A leucine wedged among aspartates, at the start of a helix, was the most distinctive residue of this site on acyl carrier protein from Pseudomonadota. The binder was an antibody Fv. All structures and binding outcomes here came from prediction, and none was measured.

Target: MSSMEQQVIKMVAEQLSINESRVTPDAAFIEDLGADSLDKVELVMNLEQAFGIKVKDEDGEKVSTIQDVYDLIRSHMPPLAA

Starting Fv: VH: QVQLVQSGAEVKKPGSSVKVSCKASGGTIRNGAISWVRQAPGQGLEWMGWIDPSDGETNYAQKFQGRVIITADESSNTAYMELNSLKSEDTAVYYCAKFFLAKLKPGYPRRAIPLRIWGQGTMVTVSS VL: DIVLTQTPLSLPVSLGDQASISCRSSQSPVDSDGNTYLHWYLQKPGQSPKLLIYKVSNRYSGVPDRFSGSGSGTDFTLKISRVEAEDLGVYFCSQVDLSLIITFGAGTKLELK

Predicted structure:
């Protein structure tokens, strides 16, 4: 598990006040983790600051699962950091 | 889901102060910011200010600057609004409401999302 | 300071009517990121306000699809396609400006004729 993925798990668990063990790659934010539509918006804004990336709102809205978050971050980071 | 539970109703005399509490449950107060909004009887909503509990940053509406103090205590998961030098026109329901406010970071615009989670309100009556 | 002007201030309706509420801002709520930070809240009698629509047109979780928001620039509209009894109350538009000051409109009371 990469350091990026470990950081994401911690951020999601803290934001949603859930155990880190529930933050699995296939977990859906709304259906599985109890997030609402604005939890995703908040998460993306926090990720932008944590990873130094800028994400279009339409790309953040497409996020459904934790794996989608990993993919989003990797697609917006310099290739050497991946 | 986060819930905000406020302290009970208060009756105050002119010239005194009131301190209303807003306790979060089901989540931590440090994840986002807390606004205080009041509503006089039969009137609209009036924003008073907000606090970011993670670093203590505050922003106050000009009307309340110098009379309002907004604080947060992460250990008790509670935000507070203190209003000093009370007048009869301060009679209102006082709400706390949670919103997201991005951290201040040079080179990044600060973004906020709307007041998503509201407390039940606290009636403060100021009368002689 | 930003001023949000709502019209009408009172909107009498019959159940099943369409309803339309206007909010005009003295300063565009469009931020440097191209998003428009204009929101709508509903306060039912005896309750706290609740978020209804965020960023002009996005329904918050649990909000029925009979609610829709639209607008651009400084002119914004909330529409209810078929008013139900649970929709009665006061509707507020709201804006967060570049100084992170939160402003509310005066409210529009949706009430039975």
């Amino acid at each position: 598990m990469s350091s990026m993925e470990q950081q994401v798990i911690k951020m999601v668990a803290e934001q949603l006040s859930i155990n880190e063990s529930r933050v699995t790659p296939d977990a859906a934010f709304i259906e599985d983790l109890g997030a609402d539509s604005l939890d995703k918006v908040e998460l993306v804004m926090n990720l932008e600051q944590a990873f130094g990336i800028k994400v279009k709102d339409e790309d953040g809205e497409k996020v459904s699962t934790i794996q989608d978050v990993y993919d989003l971050i990797r697609s917006h980071m310099p290739p050497l950091a991946a | 889901q986060v819930q905000l539970v406020q302290s009970g109703a208060e009756v105050k005399k002119p010239g005194s102060s009131v301190k209303v509490s807003c306790k979060a449950s089901g989540g931590t107060i440090r994840n986002g910011a807390i606004s205080w909004v009041r509503q006089a009887p039969g009137q609209g909503l009036e924003w008073m200010g907000w606090i970011d509990p993670s670093d203590g940053e505050t922003n106050y509406a000009q009307k309340f600057q110098g009379r309002v103090i907004i604080t947060a205590d992460e250990s008790s998961n509670t935000a507070y609004m203190e209003l000093n030098s009370l007048k009869s026109e301060d009679t209102a329901v006082y709400y706390c409401a949670k919103f997201f406010l991005a951290k201040l970071k040079p080179g990044y615009p600060r973004r906020a999302i709307p007041l998503r989670i509201w407390g039940q309100g606290t009636m403060v009556t100021v009368s002689s | 300071d930003i001023v949000l002007t709502q019209t009408p201030l009172s909107l009498p309706v019959s159940l099943g009517d369409q309803a339309s509420i206007s909010c005009r801002s003295s300063q565009s709520p469009v931020d440097s990121d191209g998003n428009t930070y204009l929101h709508w809240y509903l306060q039912k009698p005896g309750q706290s306000p609740k978020l209804l629509i965020y960023k002009v047109s996005n329904r918050y979780s649990g909000v029925p699809d009979r609610f829709s928001g639209s607008g651009s620039g400084t002119d914004f509209t909330l529409k209810i396609s078929r008013v139900e009894a649970e929709d009665l109350g006061v509707y507020f538009c709201s804006q967060v400006d570049l100084s992170l000051i939160i402003t509310f409109g005066a409210g529009t009371k949706l009430e039975l004729k």

H: and L: mark heavy- and light-chain residues, numbered sequentially along each chain, and unprefixed residues belong to the target. That leucine, Leu38, lay between Asp36 and Asp39, and its helix continued through Val41, Glu42, Met45, Asn46, Glu48 and Gln49. CDR-H3 covered this stretch, while CDR-L2 met the Asp36 end.

Round 1 tried H:Gly27Glu/L:Asn35Asp/L:Tyr54Leu, and the call was for binding to drop sharply from the start. The framework residue L:Tyr54 had rested on Leu38, while H:Gly27 grazed Ser17 and L:Asn35 grazed Asp57. The variant could not be placed reliably. Adding negative charge near an acidic target and removing an aromatic ring were both plausible causes.

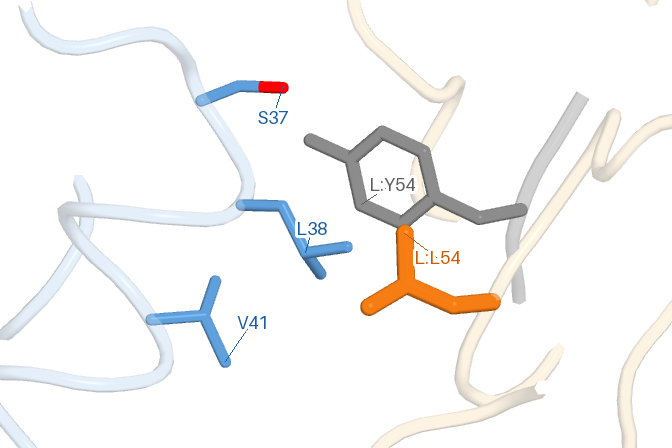
L:Tyr54Leu beside Ser37, Leu38 and Val41, with the old side chain gray, the new one orange and target residues blue. Here and below, any dashes link polar atoms that lie close in one sampled model; only those that persist from model to model count as bonds in the text.

In round 2, H:Ile113Gly was predicted to perform better than the start, and it became the best design so far. This CDR-H3 isoleucine had lain against Leu38, Val41, Glu42 and Met45, whereas glycine only brushed Glu42. L:Ser61 also traded its hydrogen bonds to Ser37 for contact with Asp36. The contacts did not explain the gain, though glycine may have let the loop settle with less strain.

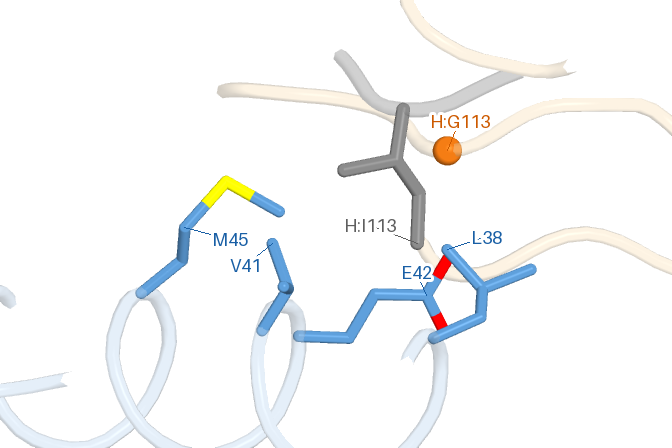
H:Ile113Gly with Leu38, Val41, Glu42 and Met45.

Round 3's H:Pro114Leu was expected to bind much less tightly than the best design so far. The proline had sat against Leu38, and with leucine no credible complex emerged. Since leucine is also hydrophobic, the missing feature was probably proline's compact shape or its restraint on the CDR-H3 backbone.

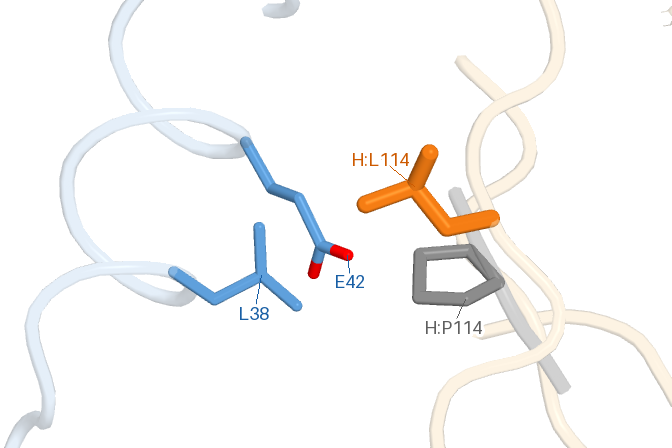
H:Pro114Leu with Leu38 and Glu42.

Round 4 brought H:Tyr108Asn/H:Arg116His, with reason to expect weaker binding. H:Arg116 in CDR-H3 had formed salt bridges with Asp36, Asp39 and Glu42. Histidine, shorter and mostly uncharged, kept only the contact with Leu38. Position 108 merely went from skimming Gln49 and Gly52 to skimming Gln49, so the lost charge pairing looked the likelier cause.

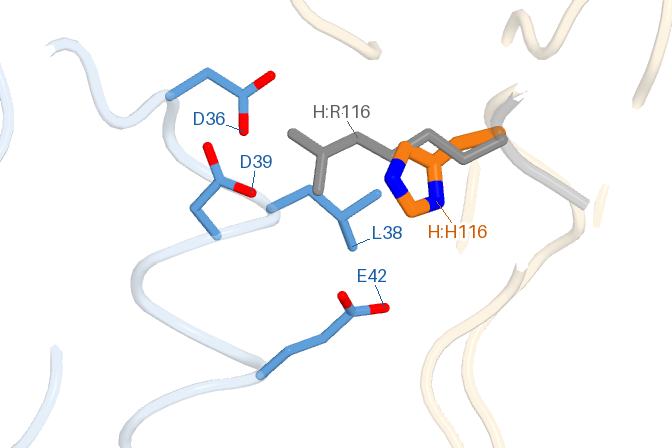
H:Arg116His with Asp36, Leu38, Asp39 and Glu42.

For H:Gly27Trp/H:Arg116His/L:Tyr54Trp in round 5, the model expected binding to fall steeply. Histidine again gave up the salt bridges. L:Trp54 reached Val41 as well as Leu38 but lacked the tyrosine's hydrogen bond to the Leu38 backbone, and H:Trp27 stayed at the fringe of Ser17. The blame could not be divided from this round alone.

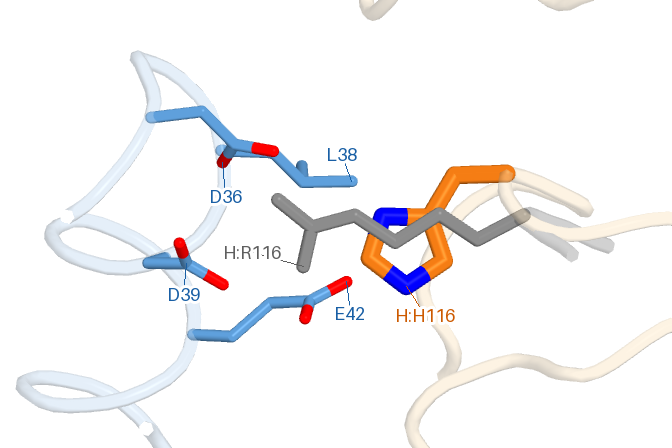
H:Arg116His facing Asp36, Leu38, Asp39 and Glu42.

Round 6 tested H:Pro114Ile/L:Tyr60Phe/L:Ser61Gly, and predicted binding was far down. H:Pro114 and L:Tyr60 had both touched Leu38, and L:Ser61 had touched Asp36. The variant had no trustworthy binding arrangement. Its resemblance to round 3 cast suspicion on losing the proline, without clearing the CDR-L2 substitutions.

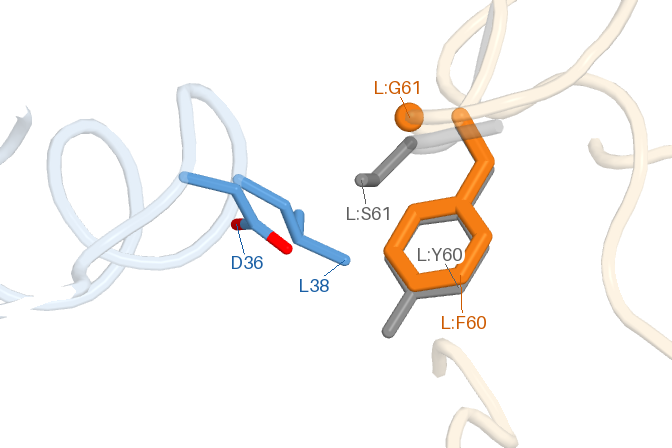
L:Tyr60Phe/L:Ser61Gly near Asp36 and Leu38, with the variant overlaid on the earlier design's pose.

In round 7, H:Phe100Ile performed worse in the prediction than the best design so far. The CDR-H3 phenylalanine had spanned Glu42, Met45 and Asn46, and isoleucine fell short of Asn46. New contacts from H:Ala102 to Gln49 and from L:Tyr54 to Val41 did not compensate. A broad ring apparently covered this helix face better than a branched chain.

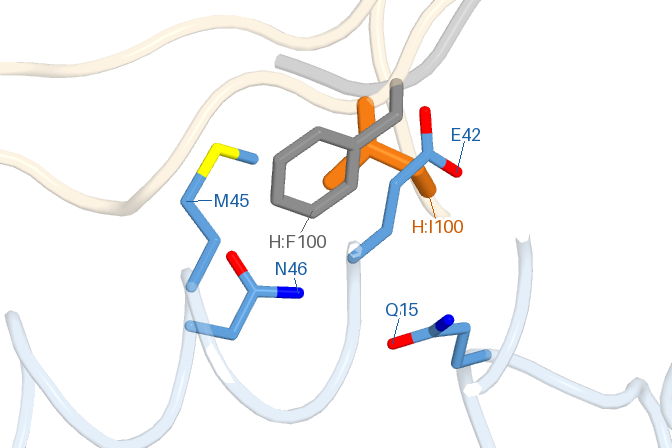
H:Phe100Ile with Gln15, Glu42, Met45 and Asn46.

Round 8 took H:Gly27Trp alone, which was expected to bind about as well as the best design so far and was not kept. Glycine and tryptophan alike made only glancing contact with Ser17, suggesting that this CDR-H1 position was too peripheral for extra bulk to matter.

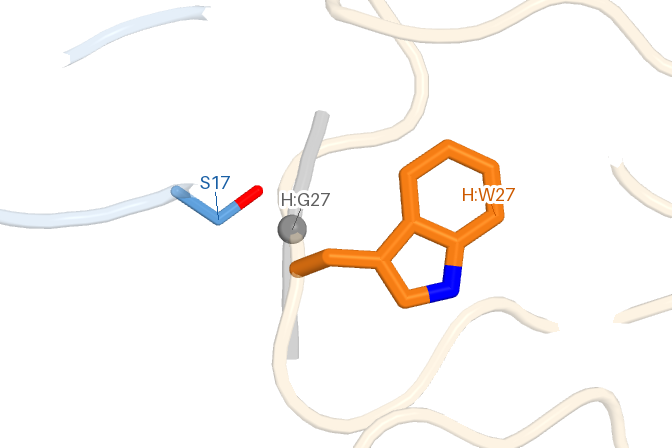
H:Gly27Trp near Ser17.

Round 9 combined H:Gly27Trp/L:Tyr54Trp/L:Tyr60Phe, with grounds to expect stronger binding, and all three were carried forward. L:Trp54 gave up the hydrogen bond to the Leu38 backbone but spread across Ser37, Leu38 and Val41. L:Phe60 stayed against Leu38, H:Trp27 still just brushed Ser17, and H:Asn31 lost its hydrogen bond to the Glu14 backbone.

Since H:Gly27Trp had been neutral alone, better nonpolar cover around Leu38 was the likely benefit, though neither light-chain substitution was isolated. Both tryptophans had also appeared in round 5, which pointed further toward H:Arg116His as the trouble there.

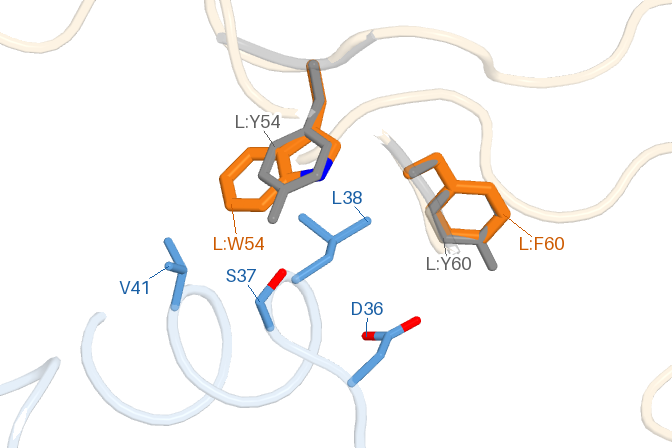
L:Tyr54Trp/L:Tyr60Phe with Asp36, Ser37, Leu38 and Val41.

For round 10's H:Ala102Arg/H:Arg116His, the model expected a large fall in binding. H:Ala102 in CDR-H3 had only grazed Gln49, while H:Arg116 had paired with Asp36 and Asp39. No dependable complex was found. Adding a positive charge elsewhere in the loop apparently could not make up for removing this one.

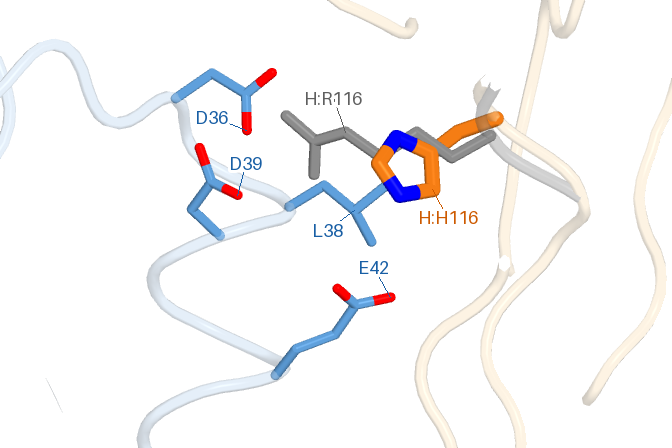
H:Arg116His near Asp36, Leu38, Asp39 and Glu42, with the variant overlaid on the earlier design's pose.

Round 11 was H:Ala112Trp/H:Arg116His/L:Ser61Glu, and the prediction was that binding went down. The Fv shifted on the target, and histidine offered a hydrogen bond to Asp36 in place of the salt bridges. L:Glu61 hydrogen-bonded to Ser37, but L:Trp54 lost contact with that serine. Position 112 had no consistent target contact before or after. The new hydrogen bonds seemed a poor exchange for charge pairing.

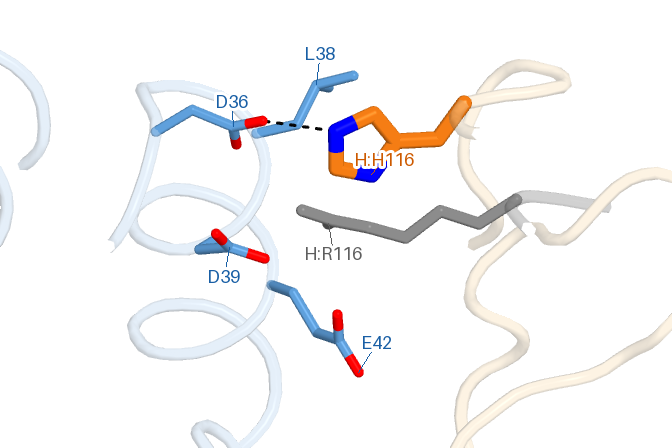
H:Arg116His beside Asp36, Leu38, Asp39 and Glu42.

In round 12, H:Ala102Arg/L:Ser61Glu was computed to perform on par with the best design so far, and was set aside. H:Arg102 reached along Met45 and Gln49 and formed a salt bridge with Glu48, while H:Arg111 lost its own bridge to that glutamate. L:Glu61 put a negative charge close to Asp36. A gain and a penalty may have cancelled, or neither substitution may have mattered much.

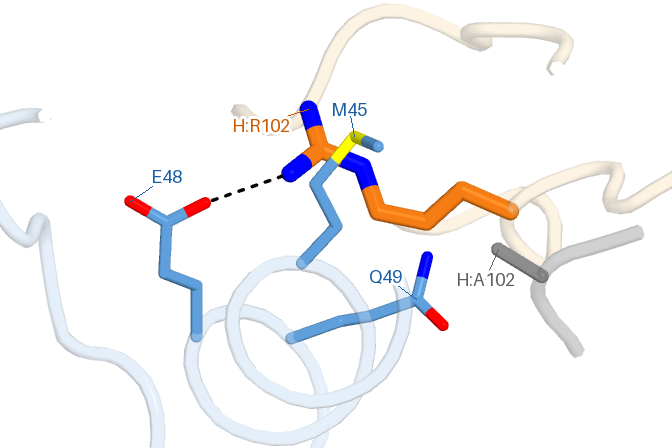
H:Ala102Arg with Met45, Glu48 and Gln49.

Round 13's H:Gly26Tyr/H:Phe100Lys/H:Arg116Asn was expected to bind far less tightly. H:Gly26 had been marginal, near Ser17, but the other substitutions removed the ring over Glu42, Met45 and Asn46 and the charge facing Asp36 and Asp39. The variant could not be docked convincingly, and either loss might have been responsible.

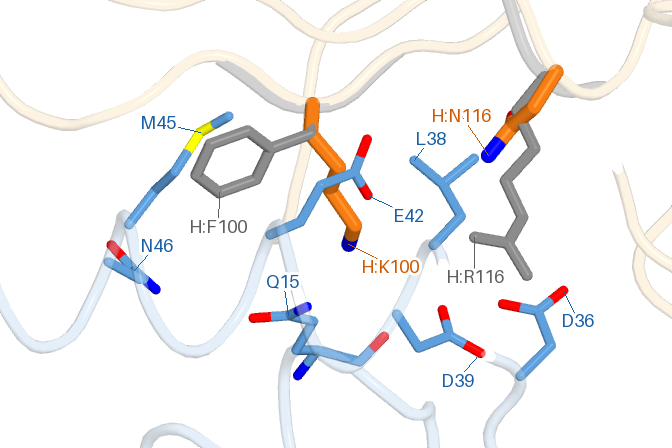
H:Phe100Lys/H:Arg116Asn near Asp36, Asp39, Glu42, Met45 and Asn46, with the variant overlaid on the earlier design's pose.

Round 14 paired H:Ala102Arg/H:Arg116Lys, giving reason to expect stronger binding, and became the best design so far. Lysine preserved the salt bridges to Asp36 and Asp39 and the contact with Leu38. H:Arg102 again took over Glu48 from H:Arg111 and lay along Met45 and Gln49, now with a hydrogen bond to the Met45 backbone. H:Tyr108 also settled against Gln49.

Neither substitution was tested alone, but the contrast with round 10 suggested that position 116 needed a long, positively charged side chain, with lysine serving where histidine had not.

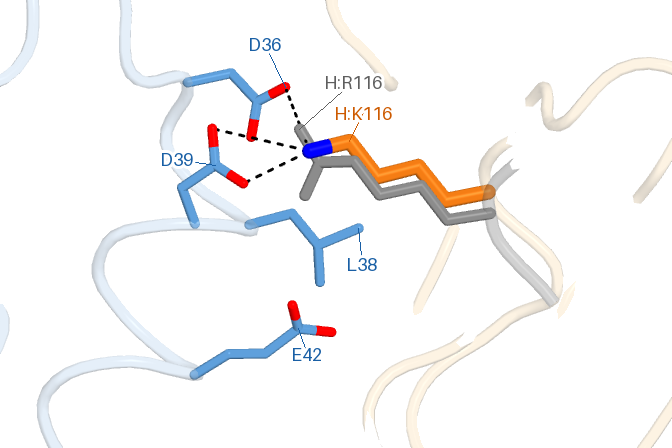
H:Arg116Lys with Asp36, Leu38, Asp39 and Glu42.

For H:Tyr108Asn/H:Lys116His in round 15, the model expected binding to fall sharply. By then H:Tyr108 was hydrogen-bonding to the backbones of Glu48, Gly52 and Ile53 and resting against Gln49 and Lys54, where the helix gave way to a loop. The variant had no reliable placement, plausibly because it disturbed both this anchor and the aspartate pairing at the opposite end.

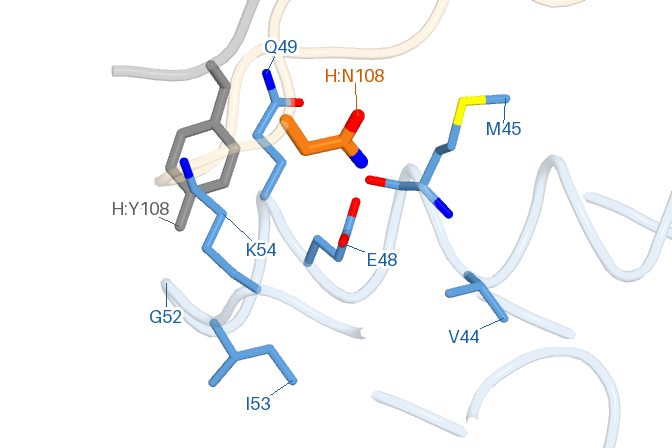
H:Tyr108Asn near Glu48, Gln49, Gly52, Ile53 and Lys54, with the variant overlaid on the earlier design's pose.

Round 16 tried H:Leu101Trp/H:Ala112Trp/L:Ser61Glu, and the predicted call was a large drop. Neither heavy-chain position had held steady contact with the target, and the tryptophans added only a graze of Met45 from position 101. L:Glu61 hydrogen-bonded to Ser37 but brought like charge near Asp36. H:Arg111 gained a salt bridge to Asp57, yet H:Phe100 lost Asn46 and H:Lys103 lost its backbone hydrogen bond to Gln49. The added bulk may have distorted CDR-H3.

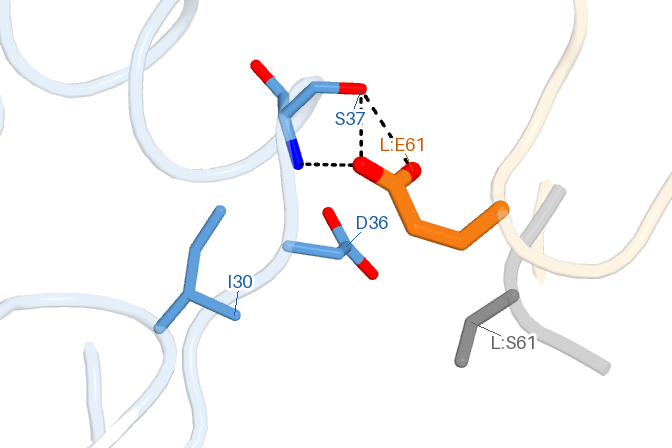
L:Ser61Glu with Ile30, Asp36 and Ser37.

The best design overall was the one from round 14, carrying H:Gly27Trp/H:Ala102Arg/H:Ile113Gly/H:Arg116Lys/L:Tyr54Trp/L:Tyr60Phe. It was predicted to bind far better than the start, with a confidently modelled interface.

Final Fv: VH: QVQLVQSGAEVKKPGSSVKVSCKASGWTIRNGAISWVRQAPGQGLEWMGWIDPSDGETNYAQKFQGRVIITADESSNTAYMELNSLKSEDTAVYYCAKFFLRKLKPGYPRRAGPLKIWGQGTMVTVSS VL: DIVLTQTPLSLPVSLGDQASISCRSSQSPVDSDGNTYLHWYLQKPGQSPKLLIWKVSNRFSGVPDRFSGSGSGTDFTLKISRVEAEDLGVYFCSQVDLSLIITFGAGTKLELK

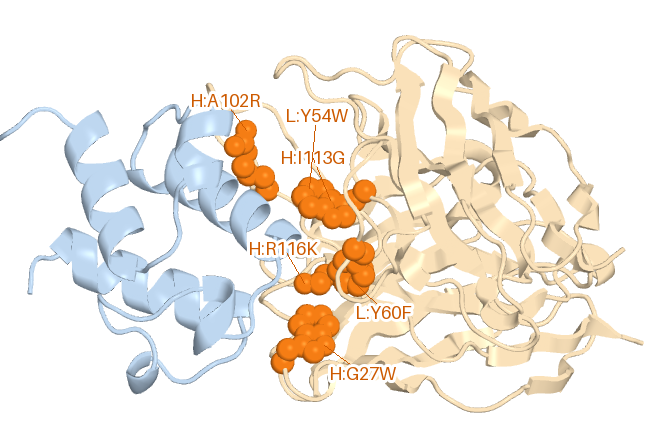
The whole final complex, with the target pale blue, the binder pale orange and side chains that differ from the start shown as orange spheres.

Taken together, the predictions favored nonpolar cover for Leu38, supplied by H:Pro114, L:Trp54 and L:Phe60, next to a lysine or arginine at H:116 for Asp36 and Asp39. Along the helix, they favored an aromatic ring at H:100 over Glu42, Met45 and Asn46, and glycine over isoleucine at H:113. At the far end, the best design used H:Arg102 to pair with Glu48, H:Lys103 and H:Lys105 to hydrogen-bond with Gln49, and H:Tyr108 to engage the backbone around Gly52, although none of these was tested in isolation.

The predictions argued against replacing H:Pro114, shrinking H:Phe100 or removing the positive charge at H:116. On less direct evidence, they also discouraged adding acidic residues near the target's own, or putting tryptophan at CDR-H3 positions with little access to its surface.